User: The target is the molybdopterin synthase sulfur carrier subunit: MPPSPETASTAHAESLPETSSESPPETLSVTLRYFAAAAEAAGHPEERLDLPAGTTLAGLREQLAGRDLEMARVIPICSFLVNSVSTPADSLTPLAHGDAVDVLPPFAGG

The starting antibody Fv, with heavy (HC) and light (LC) chains each numbered sequentially, is: VH: QVQLQESGPGLVKPSQTLSLTCSFSGFSLRTSFYVAGWIRQPSGKGLEWLAHIIYSRNTHYNPSLKSRLTISKDTSKNQVSLKITSVTAADTAVYFCARLNLESESRWSWGQGTLVTVSS VL: DIQMTQSTSSLSASVGDRVTITCRASQSVNNHLNWYQQKPGKAVKLLIYWASSLESGVPSRFSGSGSGTDYTLTISSLQQEDFATYFCQQDYNDAITFGQGTKLEIK

Here is the predicted structure of the unmutated complex.
Amino acid sequence: MPPSPETASTAHAESLPETSSESPPETLSVTLRYFAAAAEAAGHPEERLDLPAGTTLAGLREQLAGRDLEMARVIPICSFLVNSVSTPADSLTPLAHGDAVDVLPPFAGG
Amino acid sequence: QVQLQESGPGLVKPSQTLSLTCSFSGFSLRTSFYVAGWIRQPSGKGLEWLAHIIYSRNTHYNPSLKSRLTISKDTSKNQVSLKITSVTAADTAVYFCARLNLESESRWSWGQGTLVTVSS
Amino acid sequence: DIQMTQSTSSLSASVGDRVTITCRASQSVNNHLNWYQQKPGKAVKLLIYWASSLESGVPSRFSGSGSGTDYTLTISSLQQEDFATYFCQQDYNDAITFGQGTKLEIK
Repeated sequence: MPPSPETASTAHAESLPETSSESPPETLSVTLRYFAAAAEAAGHPEERLDLPAGTTLAGLREQLAGRDLEMARVIPICSFLVNSVSTPADSLTPLAHGDAVDVLPPFAGG
Repeated sequence: QVQLQESGPGLVKPSQTLSLTCSFSGFSLRTSFYVAGWIRQPSGKGLEWLAHIIYSRNTHYNPSLKSRLTISKDTSKNQVSLKITSVTAADTAVYFCARLNLESESRWSWGQGTLVTVSS
Repeated sequence: DIQMTQSTSSLSASVGDRVTITCRASQSVNNHLNWYQQKPGKAVKLLIYWASSLESGVPSRFSGSGSGTDYTLTISSLQQEDFATYFCQQDYNDAITFGQGTKLEIK
């Protein structure tokens, strides 16, 4: 058994652990790159976004589409690359810290 | 076909809370991409957008009325609701719900409207 | 907040006339501009969406044009059933707003 109680960091009388053990990150960071109409809707070509650990591409898509009306129109019709790999928009695989997500509206060829 | 039907109290006394419900048929609030919202029109006057909710549950309000408005959805009943607190005679209007379909052409479909009168 | 201005509140015209109704936005709405028709005591009817796209079932005498801040609804040959109030609406951002309306009356 540990020789001393855990140490509390609050002003409350309880003890808190002195040494943190490694715990899963509570958040992860991704870089979003927006192309064409998606960049116009987002208002910028790229952003870094912090997400709760366990967030999936499907969850990210829902969050992006929910920001405002411009994004709500564009995001549902976009395709996605995760680290340059085409990924289904409804993927339930969790994103990883440092992932790059490309947001590609349908091509507007001429 | 998609149909929207407003339901409201008809008559509300001043200072009470006005509650409105929009029932949807022909699509699902659980599985579809949409924006749903509320508009009002006082007799002989223009149209005023009140609030909308995006399928992700993010809500947006007319800034001049934001402190009195709450929009919400109930996916089990396939309904979107609006509450307006502390009503006055100025809230007397026809209330419309509307929906923007985000899965195809982005154009609004409107309900027929329901009259709400605020009177003692 | 984007203000939508219909500079003419009332317009008189005769059957067969070409009618133009304008809508001016206080900043660009990037073609997120819709036109509606409303007759007294009736539901609001969508005519034009995305500045120029004609809604299904709307007669081809109706057309929309414009870009940026300036938009126009045109009725190429006015019919008896076209006497109504016409509203523009921007849905570019979440502060959705309407023009005050242009009432089209028989001359």

Model: All structures and binding outcomes here are computed predictions, not measurements.

User: Step 1 is HC F33L, in CDR-H1, where Phe33 rests against target Arg61 and Pro76. Does the variant still hold onto the target as well as before?

Model: Yes, about as well, by prediction. Leucine keeps target Pro76 but loses Arg61, suggesting that the Arg61 contact adds little. The starting design remains the reference.

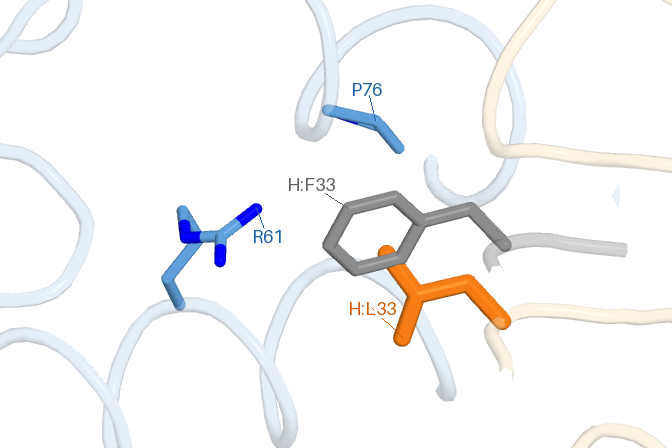
HC F33L is shown near target Arg61 and Pro76, with the old side chain gray, the new one orange and target residues blue. Each close-up shows one of several predicted models, with close polar atoms joined by dashes; a bond that most other predictions lack is treated as absent in the text.

User: Step 2 is HC H60F, in CDR-H2. His60 only grazes target Gly66 and Arg67. What does this do to affinity?

Model: It raises predicted affinity, making this the reference. The phenyl ring lies against target Asp68, a loop residue, and HC Asn58 gains a hydrogen bond to the target's Arg67 backbone. Better seating of CDR-H2 may outweigh LC Tyr92 losing target Glu70.

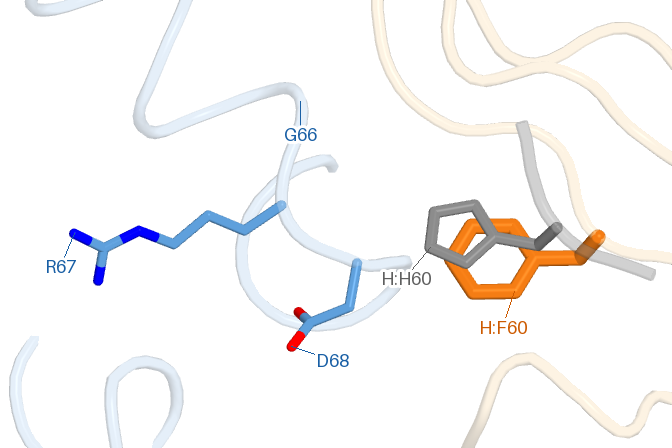
HC H60F is shown with target Gly66, Arg67 and Asp68.

User: Step 3 is LC D91I, in CDR-L3. Asp91 makes a salt bridge and a backbone hydrogen bond with target Arg73. Is that bad news for binding?

Model: Yes, predicted binding suffers badly. No reliable pose emerges, so the new contacts are unknown, but isoleucine's inability to pair with a positive charge is a likely cause.

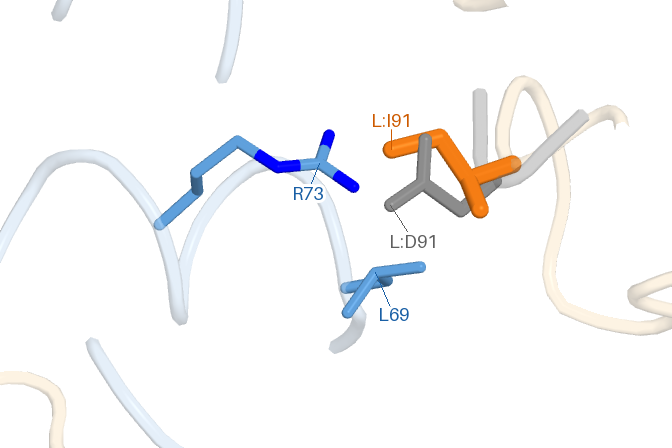
LC D91I is overlaid on the reference pose beside target Leu69 and Arg73.

User: Step 4 is LC N30L, in CDR-L1. Asn30 has no stable target contact in this reference. Gain, loss, or wash?

Model: A predicted loss. Leucine finds no partner either, while HC Phe33 and Arg57 lose some packing. The local contacts don't explain this.

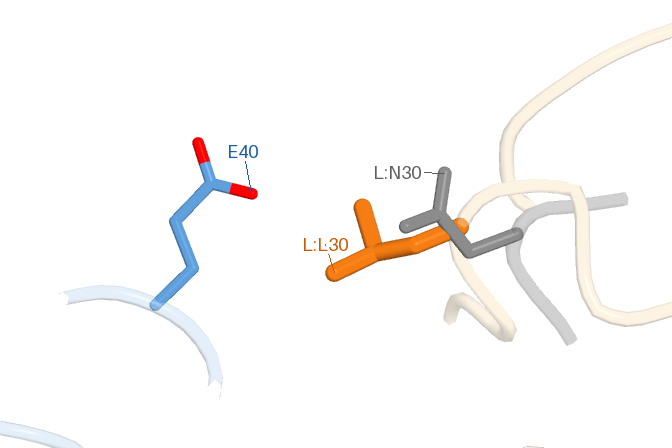
LC N30L is shown with target Glu40.

User: Step 5 combines HC N58W and HC S106M. Asn58 hydrogen-bonds to the target backbone at Gly66 and Arg67, while Ser106, in CDR-H3, brushes target Arg73. Is the target bound more firmly?

Model: No, less firmly in the prediction. Tryptophan lies against target Gln63 and Gly66, methionine meets target Arg73, and the pose shifts. Losing the backbone bonds may be the cost, though the two effects can't be separated.

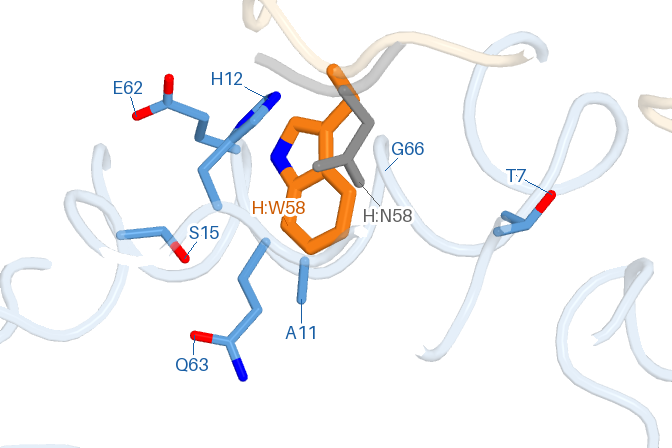
HC N58W is shown near target Glu62, Gln63 and Gly66, with the reference overlaid on the variant's pose.

User: Step 6 pairs HC S106P with LC H32R. Ser106 skims target Arg73, and His32, in CDR-L1, leans on it. How does this compare with the reference?

Model: It is predicted to outperform the reference, and replaces it. Proline and LC Trp50 both pack against target Arg73. The new arginine forms a salt bridge with target Glu70, despite sitting near the like charge of Arg73. Packing, charge pairing or both could be responsible.

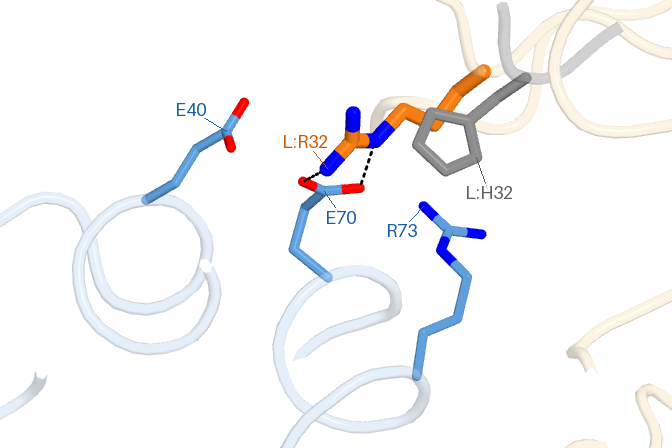
LC H32R is shown with target Glu40, Glu70 and Arg73.

User: Step 7 brings HC R57I and LC N93S. Arg57, in CDR-H2, now lacks a lasting contact, and Asn93, in CDR-L3, grazes target Leu69. Does this variant hold on as well?

Model: Yes, and even better, by prediction, so it becomes the reference. Isoleucine settles against target Glu62, Gln63 and Gly66, while serine still only grazes Leu69. Nonpolar packing along that target helix is a plausible reason, although neither mutation appears alone.

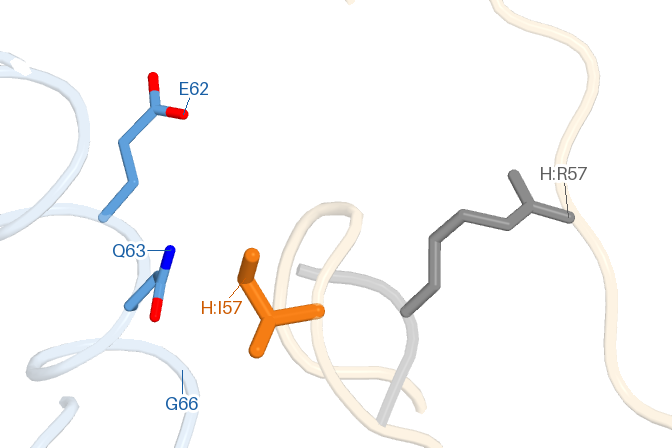
HC R57I is shown with target Glu62, Gln63 and Gly66.

User: Step 8 is LC D94N, in CDR-L3. Asp94 touches target Leu69 and the like-charged Asp68, and hydrogen-bonds to Leu69's backbone. What happens to affinity?

Model: Predicted affinity falls. Asparagine keeps the hydrogen bond and the contact with target Asp68, but stops packing against Leu69, and HC Ile57 loses part of its hold. Relieving the apparent repulsion seems not to compensate.

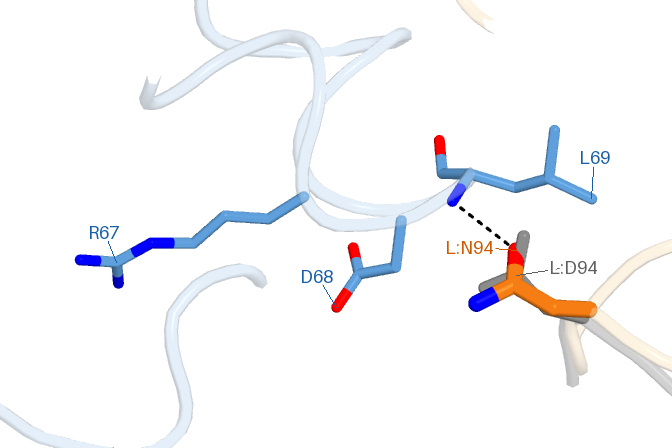
LC D94N is shown with target Arg67, Asp68 and Leu69.

User: Step 9 combines HC I54R and HC N58Y, both in CDR-H2. Ile54 sits against target Gly66 and Asp68, and Asn58 bonds to the nearby target backbone. Is this bad news?

Model: Yes, modelled binding suffers greatly. Arginine hydrogen-bonds to the target backbone at Ala65 and Gly66, but tyrosine merely rests on Gly66, and HC Val35 loses target Leu69. The larger pair may fit this stretch poorly.

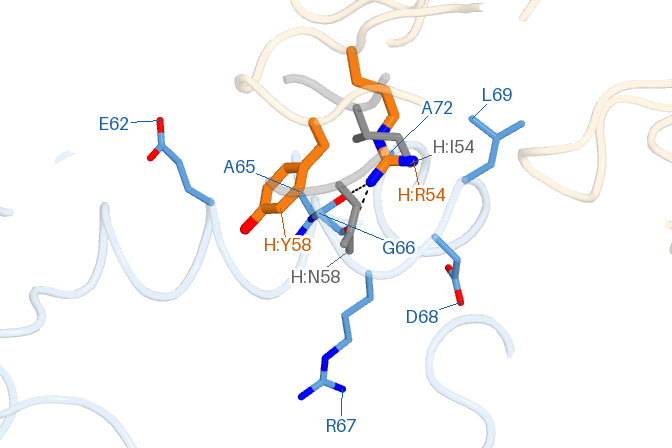
HC I54R and N58Y are shown with target residues including Ala65, Gly66, Arg67, Asp68 and Ala72.

User: Step 10 is HC L102F with LC D94S. Leu102, in CDR-H3, hardly reaches target Ala72 and Arg73, while Asp94 holds target Asp68 and Leu69. Gain, loss, or wash?

Model: A large predicted loss. Phenylalanine meets target Ala72, but serine gives up the backbone bond and most of the packing. Serine may be too short, though the added ring could also contribute.

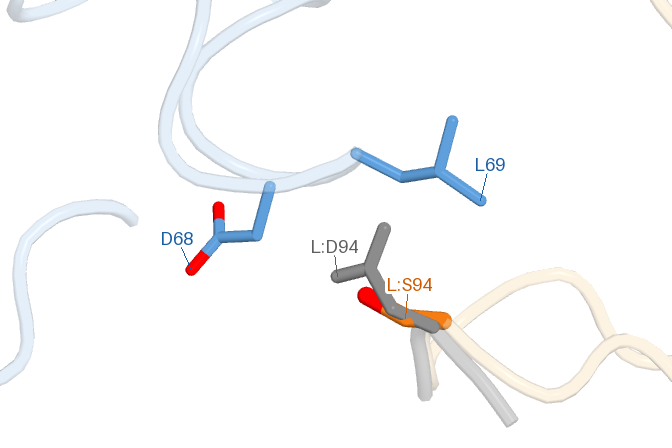
LC D94S is shown with target Asp68 and Leu69.

User: Step 11 starts from those same contacts, with HC L102N and LC D94N. Is the target held more firmly?

Model: No, less firmly, as modelled. HC Asn102 only brushes target Ile77, and LC Asn94 again keeps its backbone bond without packing against target Leu69. D94N alone is unfavorable, so it may account for the decline.

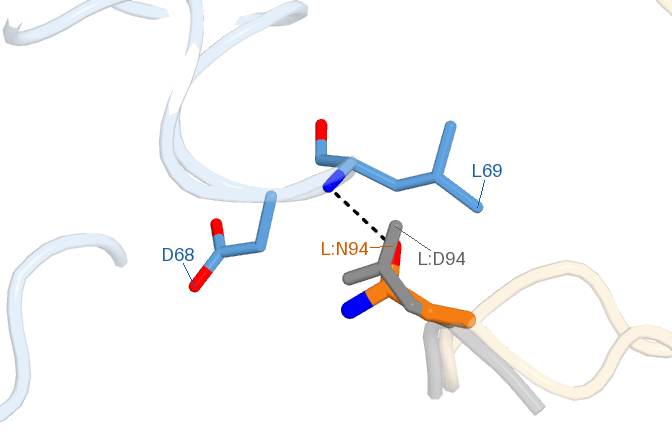
LC D94N is shown with target Asp68 and Leu69.

User: Step 12 is HC I57K. Ile57 lies along target Glu62, Gln63 and Gly66. How does the variant compare?

Model: Its predicted affinity falls short of the reference. Lysine makes no lasting contact, even with target Glu62 nearby, and HC Tyr55 loses its hydrogen bond to that glutamate. Given arginine's inconsistent contact earlier, this spot appears to prefer compact nonpolar packing to a flexible positive charge.

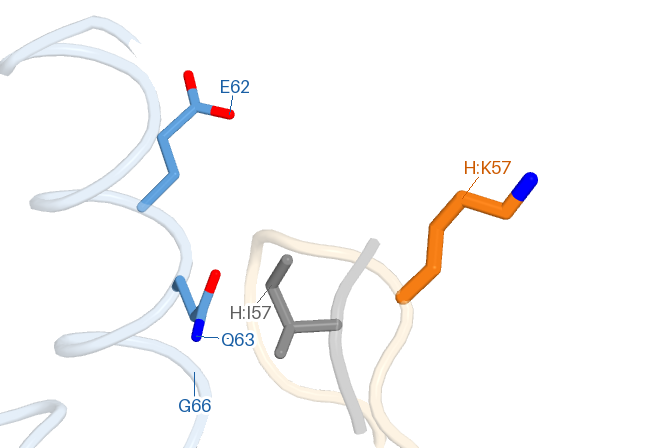
HC I57K is shown with target Glu62, Gln63 and Gly66.

User: Step 13 joins HC L100D and LC N30V. Leu100, in CDR-H3, skims target Leu69 and Arg73, and Asn30 now hydrogen-bonds to target Glu40. Does the variant hold on as well?

Model: No, it is expected to hold on less well. Aspartate gains a salt bridge with target Arg73, while valine loses Glu40. That lost bond, or the cost of partly burying a charge, could outweigh the gain.

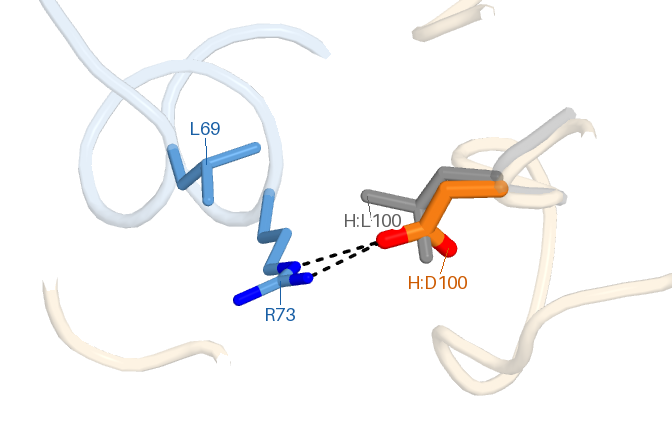
HC L100D is shown with target Leu69 and Arg73.

User: Step 14 is LC D91W, replacing the aspartate paired with target Arg73. What does it do to affinity?

Model: It lowers predicted affinity sharply. Tryptophan lies against target Arg73 without the salt bridge or backbone bond. Together with D91I, this suggests that nonpolar bulk cannot replace the charge pair.

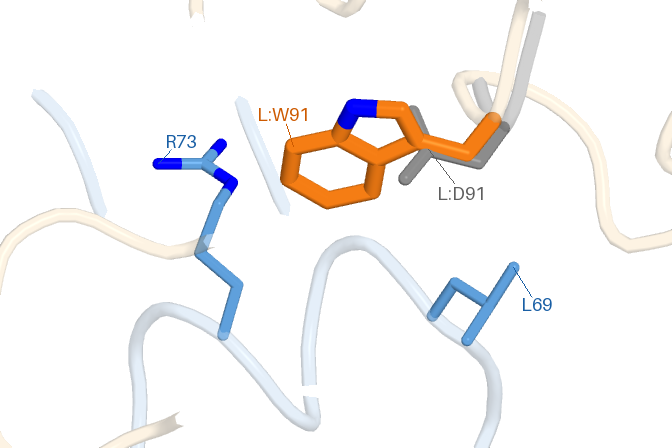
LC D91W is shown with target Leu69 and Arg73.

User: Step 15 combines HC P106W and LC N30R. Pro106 rests on target Arg73, and Asn30 bonds to target Glu40. Bad news for binding?

Model: Yes, predicted binding drops steeply. Tryptophan spans target Leu69, Ala72 and Arg73, and arginine forms a salt bridge with Glu40, but HC Phe33, His52 and Tyr55 lose contacts. The large ring may unsettle the heavy chain's fit, though either mutation could be responsible.

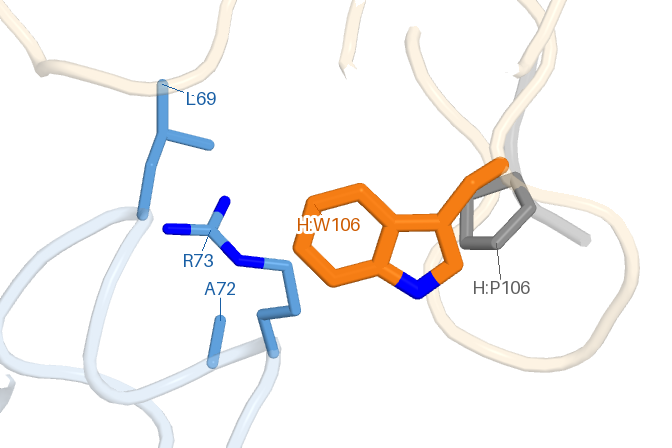
HC P106W is shown near target Leu69, Ala72 and Arg73, with the reference overlaid on the variant's pose.

User: Step 16 is HC N58Q. Asn58 bonds to the target backbone at Gly66 and Arg67. Gain, loss, or wash?

Model: A large computed loss. Glutamine touches target Gly66 but makes neither bond, and HC Phe33, Tyr55 and Ile57 lose contacts with target Glu62 or Gln63. The extra methylene probably carries the amide out of position.

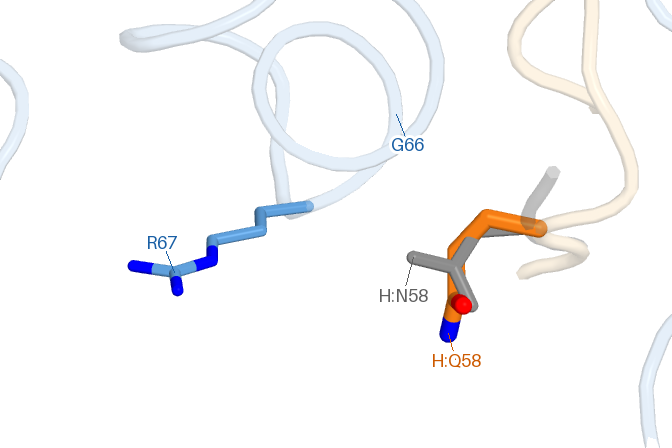
HC N58Q is shown near target Gly66 and Arg67, with the reference overlaid on the variant's pose.

User: Which design comes out best overall?

Model: The step 7 design, carrying HC R57I, H60F and S106P with LC H32R and N93S. It is predicted to bind far better than the start, with a confidently modelled interface.

Its sequence is: VH: QVQLQESGPGLVKPSQTLSLTCSFSGFSLRTSFYVAGWIRQPSGKGLEWLAHIIYSINTFYNPSLKSRLTISKDTSKNQVSLKITSVTAADTAVYFCARLNLESEPRWSWGQGTLVTVSS VL: DIQMTQSTSSLSASVGDRVTITCRASQSVNNRLNWYQQKPGKAVKLLIYWASSLESGVPSRFSGSGSGTDYTLTISSLQQEDFATYFCQQDYSDAITFGQGTKLEIK

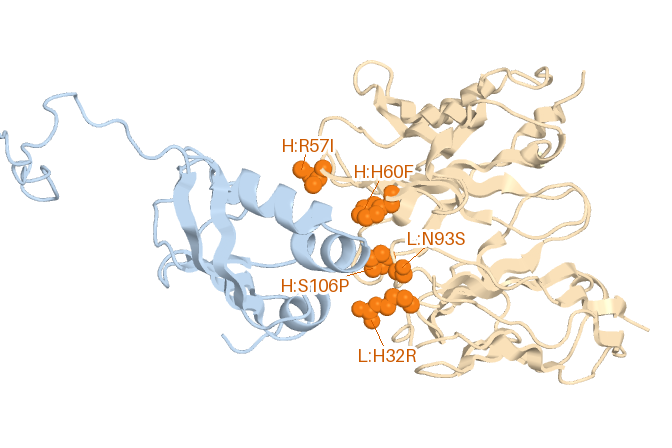
The whole complex is shown with the target pale blue, the binder pale orange and side chains differing from the start as orange spheres.

User: What does this target want from a binder?

Model: The predictions favor precisely placed polar groups along the target's mostly helical stretch from Arg61 to Pro76. These are LC Asp91 paired with target Arg73, HC Asn58 on the target backbone at Gly66 and Arg67, and LC Asp94 on that of Leu69.

Around them, they favor nonpolar packing from HC Ile57 and Phe60, while HC position 33 tolerates leucine. HC Pro106 and LC Arg32 are favored as a pair, facing target Arg73 and Glu70, and LC position 30 fares best as asparagine.

They disfavor replacing either aspartate, enlarging HC Asn58 or placing lysine at HC position 57. A new salt bridge or larger ring is no assurance of better predicted binding when existing contacts are lost along with it.